User: How does a minibinder grip a helical surface where oily side chains lie among lysines and arginines? The target is an OsmC-like protein from Eubacteriales.

Target sequence: MDVKVKHIKGMHFQAEGNSKAVTHLDTSTVAGGSGMGASPMEMVLMATAGCSGMDVVSILGKMRIKYTRFEVAVHGDRAAEHPRVFTDVELVYKFWGDGLAQDKLERAVTLSLNKYCSVANMIDKAANLTYRIEVNPE

Starting binder: GIDYNLMRRALRKVAGDYDAERKVREFFREADAGNSYSADIYLDLLGITGLLSPADLAELRAYLERERRRHAQ

Predicted structure:
């Protein structure tokens, strides 16, 4: 697996992998960025949620569990001292739909986190990774 | 190709559970197609049903490993 990250201007970088999809990186506008993309630390959280989210979609599909909407929210706390790594990462899996069984959603999430999600398993070695499930949140 | 004798034995073990029967068929189809990720998930889900003994699951796992090796050639 190979990726290329190209400096464009200021803190804006453009990234491309084997999929040829283009992704943009920048820093926050508070830190002097131009808002052209997610920060590297945001991308770590996005990759964690995205990797596990893709597992959950696949597993629920195979279980024939139907939902109308699915989101993964992620919160990461960082160490105060440089290199300011994530110390705690919480994944919040949000499902909307009728007749959603909590135990089946829990099964899909834990199967992803314990076995299939490469990114989550990497993060769990570096930070305290936790999760919760919300069904039909407001 | 699919090992139809093994599949038929697994289908007998889950007979009467329509959803488990579907997962058995999908497991063999995905394993034969080289979709190790999907096949592995179906096998884990079948394990949760409690309808297959540890020996049955070990036999299906061994089949999946043989198919992984075949597609790696």
């Amino acid at each position: 697996m190979d990726v290329k990250v190209k400096h464009i201007k200021g803190m804006h970088f453009q990234a491309e992998g084997n999929s040829k999809a283009v992704t943009h990186l920048d820093t926050s506008t508070v830190a002097g960025g131009s808002g052209m993309g997610a920060s590297p630390m945001e991308m770590v959280l996005m990759a964690t949620a995205g990797c596990s989210g893709m597992d959950v979609v696949s597993i629920l599909g195979k279980m024939r569990i139907k939902y109308t909407r699915f989101e993964v929210a992620v919160h990461g706390d960082r160490a105060a001292e440089h290199p300011r790594v994530f110390t705690d990462v919480e994944l919040v899996y949000k499902f909307w739909g009728d007749g959603l069984a909590q135990d089946k959603l829990e099964r899909a999430v834990t199967l992803s986190l314990n076995k299939y999600c490469s990114v989550a398993n990497m993060i769990d070695k570096a930070a305290n990774l936790t999760y919760r499930i919300e069904v039909n949140p407001e | 190709g699919i090992d139809y004798n093994l599949m038929r034995r697994a289908l007998r073990k889950v007979a009467g559970d329509y959803d488990a029967e579907r997962k058995v068929r999908e497991f063999f189809r995905e394993a034969d197609a080289g979709n190790s990720y999907s096949a592995d998930i179906y096998l884990d889900l079948l394990g949760i049903t409690g309808l297959l003994s540890p020996a049955d699951l070990a036999e299906l796992r061994a089949y999946l490993e043989r198919e992984r090796r075949r597609h790696a050639q």

Model: It has to cover nonpolar surface while accommodating nearby charges. All structures and effects discussed here come from computation, not from experiment. Each round is compared with the template, the best design so far.

User: The binder's D40, on helix 3, forms a salt bridge with target K115 and hydrogen-bonds to target Y116. What does D40->S do?

Model: Predicted stability is about the same, so the template stays. Serine loses the salt bridge but keeps the bonds to Y116, suggesting that the charge is dispensable.

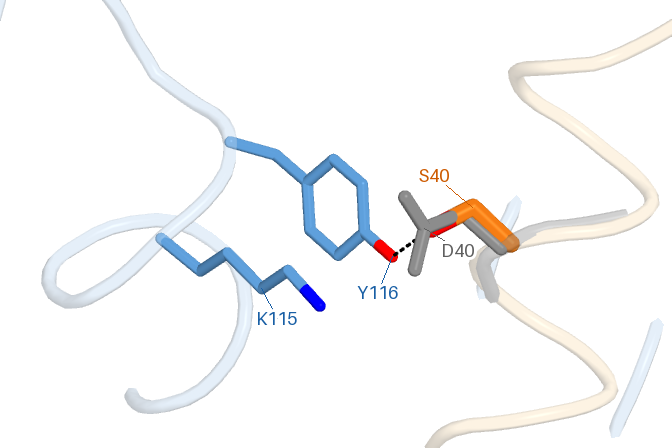
D40->S beside target K115 and Y116, with the old side chain gray, the new one orange and target residues blue. Only one of the repeated predictions is pictured each time, with dashes for its possible hydrogen bonds; only those that persist from model to model count as bonds in the text.

User: On the same helix, L45 rests against target K62 and M63. How about L45->I?

Model: This is predicted to destabilize the complex and is dropped. Isoleucine touches the same residues, but branching nearer the backbone may suit the space or the helix less well.

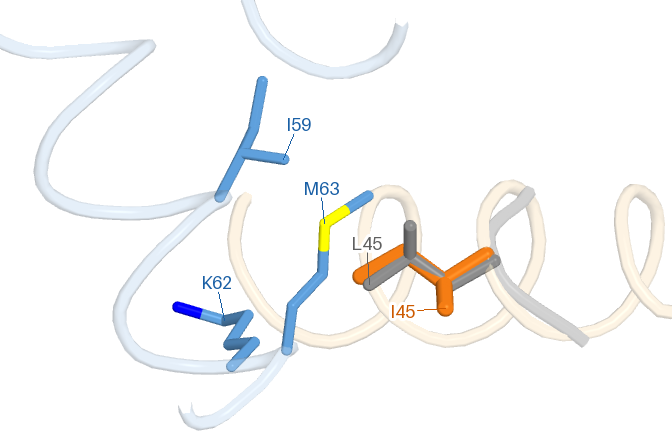
L45->I near target I59, K62 and M63.

User: Also on helix 3, I41 nestles among target I59, K62 and Y116, while I48 touches target R107. What about I41->N with I48->L?

Model: The pair is predicted to destabilize the complex greatly, and no reliable binding arrangement emerges. A polar amide probably suits the nonpolar contacts at 41 poorly, though neither change is isolated.

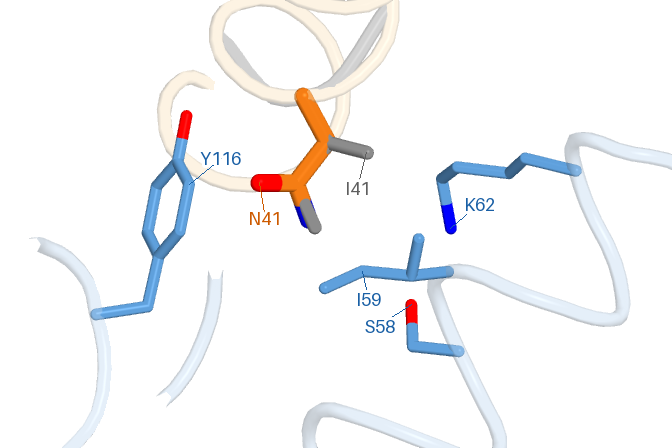
I41->N overlaid on the earlier pose, with target S58, I59, K62 and Y116.

User: The binder's Y42 lies against target K62. What happens with Y42->D?

Model: Strong destabilization is predicted, and the binder cannot be placed with confidence. An acid beside lysine sounds attractive, but the ring's contact with the lysine's hydrocarbon stem may matter more.

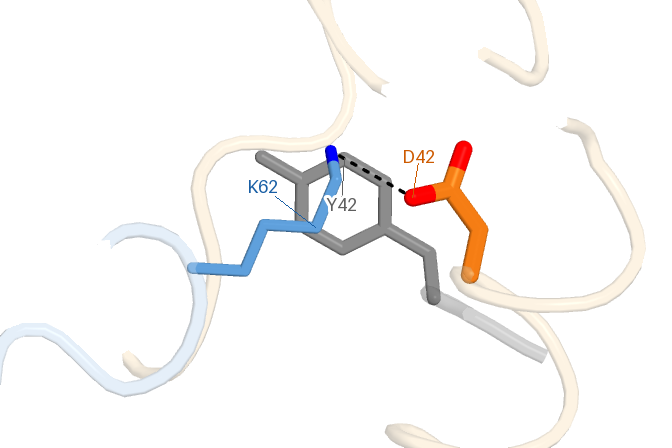
Y42->D beside target K62.

User: Back at the leucine touching target K62 and M63, what about L45->W?

Model: It is predicted to destabilize the complex severely, leaving the binding geometry uncertain. The indole is probably too large. Together with the isoleucine result, this suggests a space selective for shape.

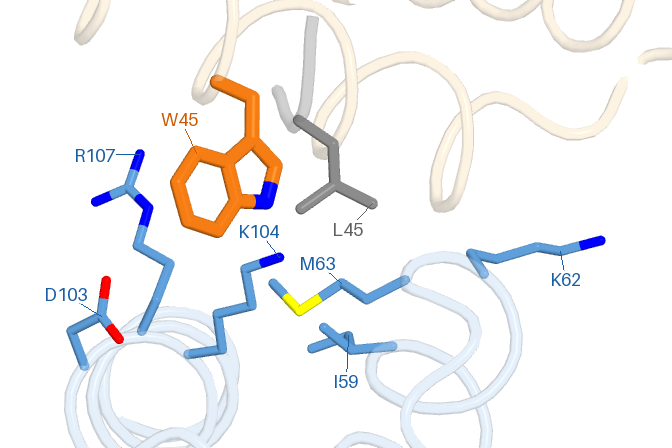
L45->W among target I59, K62, M63, D103, K104 and R107.

User: K23, on helix 2, grazes target K62. What if K23->Y accompanies D40->A, at the contact with target K115 and Y116?

Model: Predicted stability is essentially unchanged, and neither is kept. Y23 only brushes target K62 and M63. A40 retains its packing and backbone hydrogen bond with Y116, which may be enough here.

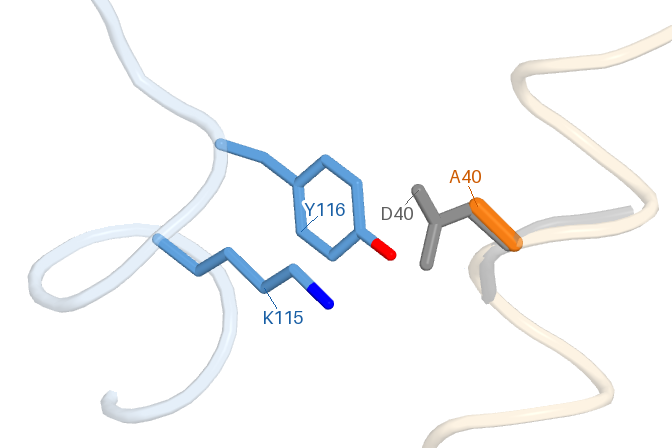
D40->A beside target K115 and Y116.

User: S38, on helix 3, skims target K62, and R61, on helix 4, sits near the similarly charged target K115. How do S38->T and R61->T fare?

Model: Together they are predicted to destabilize the complex. T38 presses against K62, T61 has no lasting contact, and binder Y37 loses its contact with target S58. The added methyl at 38 might nudge the helix, but either change could be responsible.

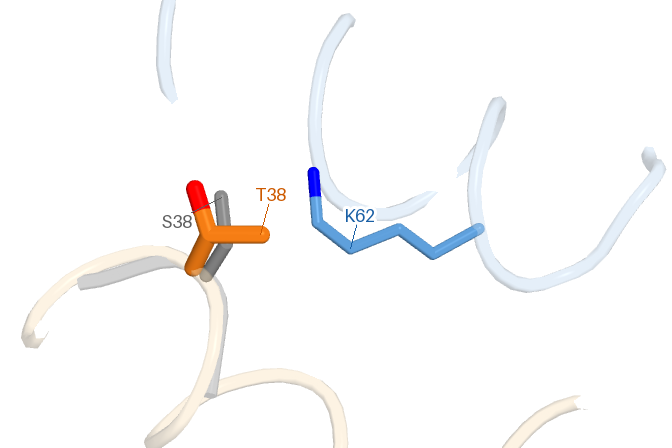
S38->T beside target K62.

User: Y37 hydrogen-bonds to target D55 and lies against target S58 and Y116. What about Y37->E, with R61->Y near target K115?

Model: The prediction is a less stable complex. E37 still touches Y116 but puts negative charge beside D55, while Y61 hardly reaches K115. Trading a hydrogen bond for repulsion is a plausible cause, though the changes are not separated.

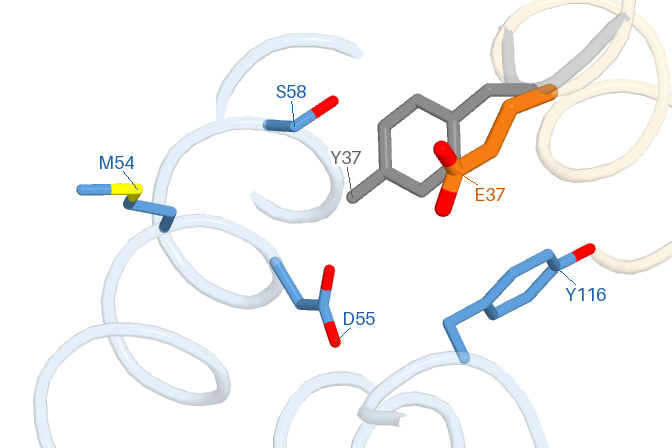
Y37->E among target M54, D55, S58 and Y116.

User: D44, on helix 3, meets target L111, salt-bridges to target K115 and hydrogen-bonds to target Y116. What of D44->H, with I48->L at the contact with target R107?

Model: This round is predicted to destabilize the complex sharply and yields no trustworthy pose. Losing aspartate's polar interactions could explain it, but I48->L, present in an earlier unfavorable pair too, may contribute.

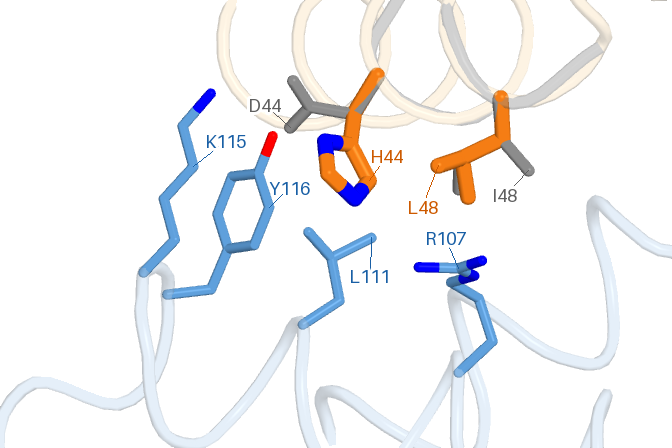
D44->H and I48->L overlaid on the earlier pose, with target R107, L111, K115 and Y116.

User: R22, on helix 2, hydrogen-bonds to the backbone of target K62 and leans on target R64 despite their like charges. What does R22->K do?

Model: It is predicted to destabilize the complex. Lysine loses the backbone bond and scarcely touches R64, although binder D19 gains a salt bridge to that arginine. The reach and flat guanidinium of R22 seem to supply something charge alone cannot.

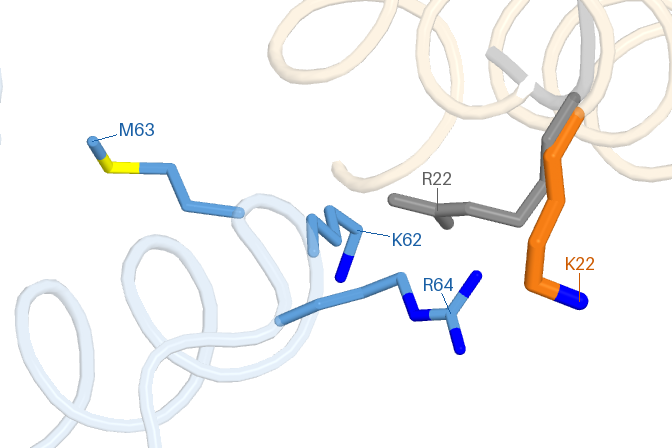
R22->K near target K62, M63 and R64.

User: And D40->P, again at the contact with target K115 and Y116?

Model: Destabilization is predicted. Proline keeps the same Y116 contacts as alanine, so contacts do not explain the difference. Its ring may strain the helix.

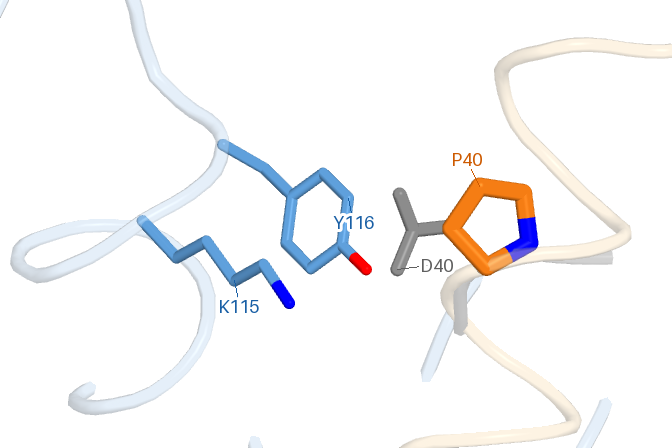
D40->P beside target K115 and Y116.

User: What about I41->G with Y42->Q, where the old residues together cover target I59, K62 and Y116?

Model: They are predicted to destabilize the complex greatly, so the starting design remains the template. No dependable pose is found, probably because much nonpolar surface disappears and glycine can loosen a helix. Each change's share is unknown.

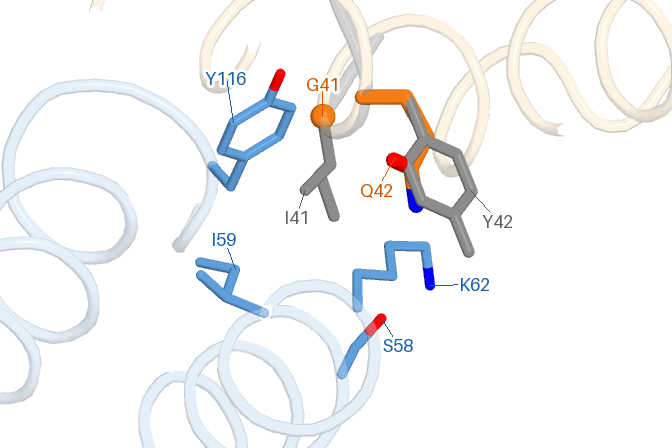
I41->G and Y42->Q overlaid on the earlier pose, with target S58, I59, K62 and Y116.

User: R8, on helix 1, has no persistent target contact. What if R8->N joins D40->S, beside target K115 and Y116?

Model: The pair is predicted to stabilize the complex, and both enter the template. S40 keeps the Y116 interactions, while N8 makes no steady contact. Since D40->S alone is neutral, the gain seems to need R8->N, by itself or in combination, but the contacts do not show why.

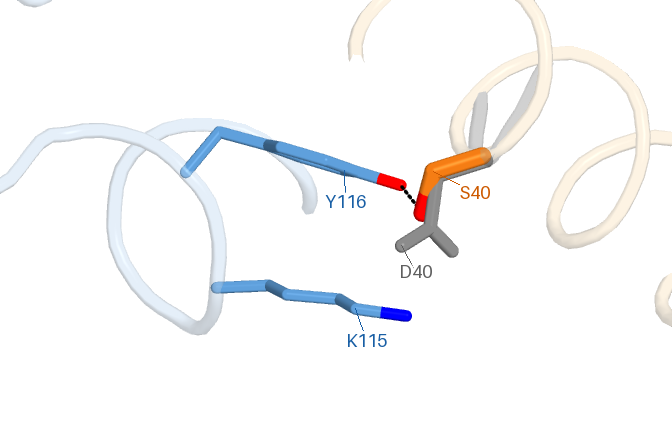
D40->S beside target K115 and Y116.

User: On this template, I48 still rests against target R107. What does I48->D do?

Model: It is predicted to stabilize the complex greatly and is carried forward. D48 forms a salt bridge with R107. Pairing with the arginine's charge is apparently worth more than a nonpolar contact with it.

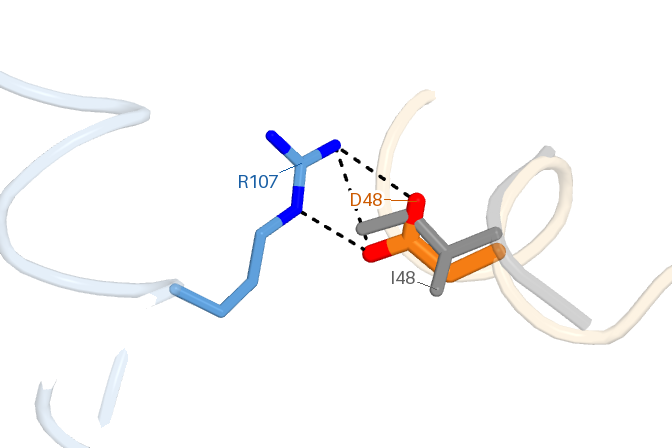
I48->D beside target R107.

User: Binder S38 now hydrogen-bonds to target K62, which Y42 also touches. How about S38->A with Y42->R?

Model: A large destabilization is predicted, so neither is kept. The binder's placement becomes unreliable. Alanine lacks the hydroxyl, and arginine replaces a ring with positive charge beside a lysine, so either could hurt.

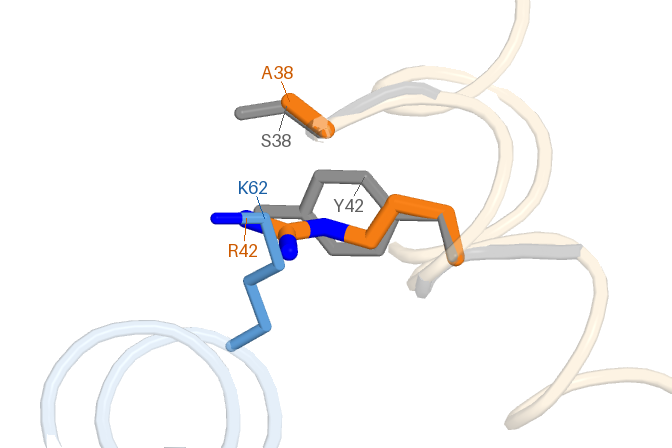
S38->A and Y42->R overlaid on the earlier pose, with target K62.

User: A72, on helix 4, makes no regular target contact. What about A72->R?

Model: Predicted stability holds level, and the template stays. Arginine finds no steady partner either, presumably being too far away.

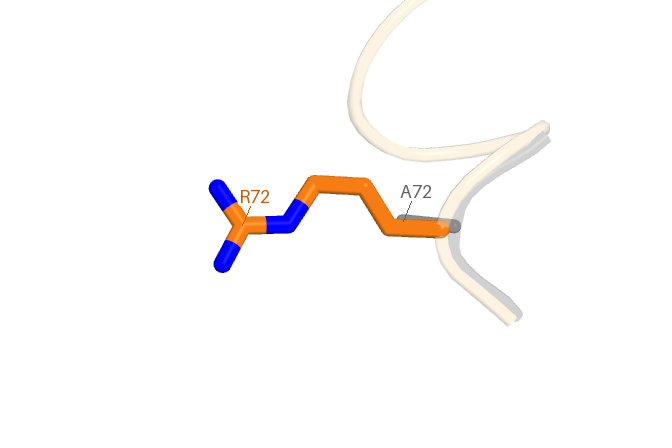
A72->R, with no target residue close enough to draw.

User: R29, on helix 2, also lacks a lasting target contact. What does R29->A do?

Model: It is predicted to leave the complex about as stable and is not adopted. Alanine likewise stays off the target, suggesting that this position contributes little to the interface.

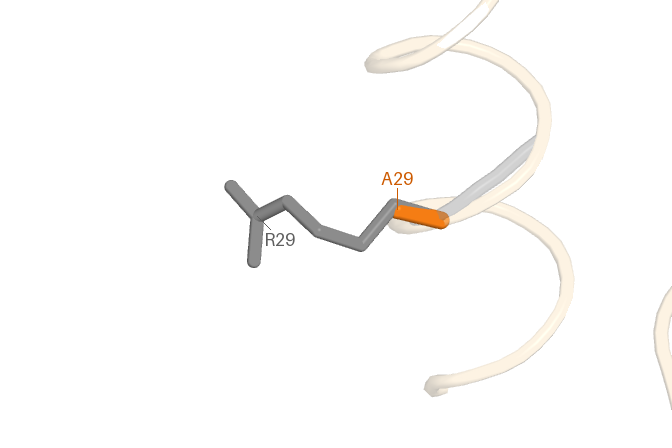
R29->A, with no target residue near enough to show.

User: Which design ranks best, and what does this target want?

Model: The template carrying R8->N, D40->S and I48->D ranks best, with a confidently modelled interface and a complex predicted to be far more stable than at the start.

Final binder: GIDYNLMNRALRKVAGDYDAERKVREFFREADAGNSYSASIYLDLLGDTGLLSPADLAELRAYLERERRRHAQ

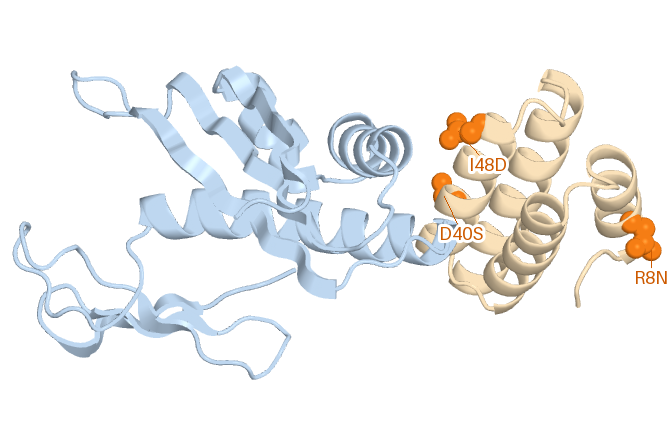
The final complex, with the target pale blue, the binder pale orange and side chains that differ from the start as orange spheres.

The predictions favor an interface carried by binder helix 3, with I41, Y42 and L45 providing nonpolar cover for target I59, K62 and M63. Beside these, they favor acids: D48 facing target R107 and probably D44 facing target K115. Hydrogen bonds come from Y37 to target D55, and from S38 and helix 2's R22 to target K62. Position 40 accepts aspartate, serine or apparently alanine against target Y116, while N8 accompanies a gain that remains unexplained. The preferences at 37, 38, 41 and 44 are less certain because they rest on paired changes.

The predictions argue against proline at 40, isoleucine or tryptophan at 45, lysine at 22 and losing the ring at 42. They probably also disfavor a polar residue or glycine at 41, and an acid facing target D55.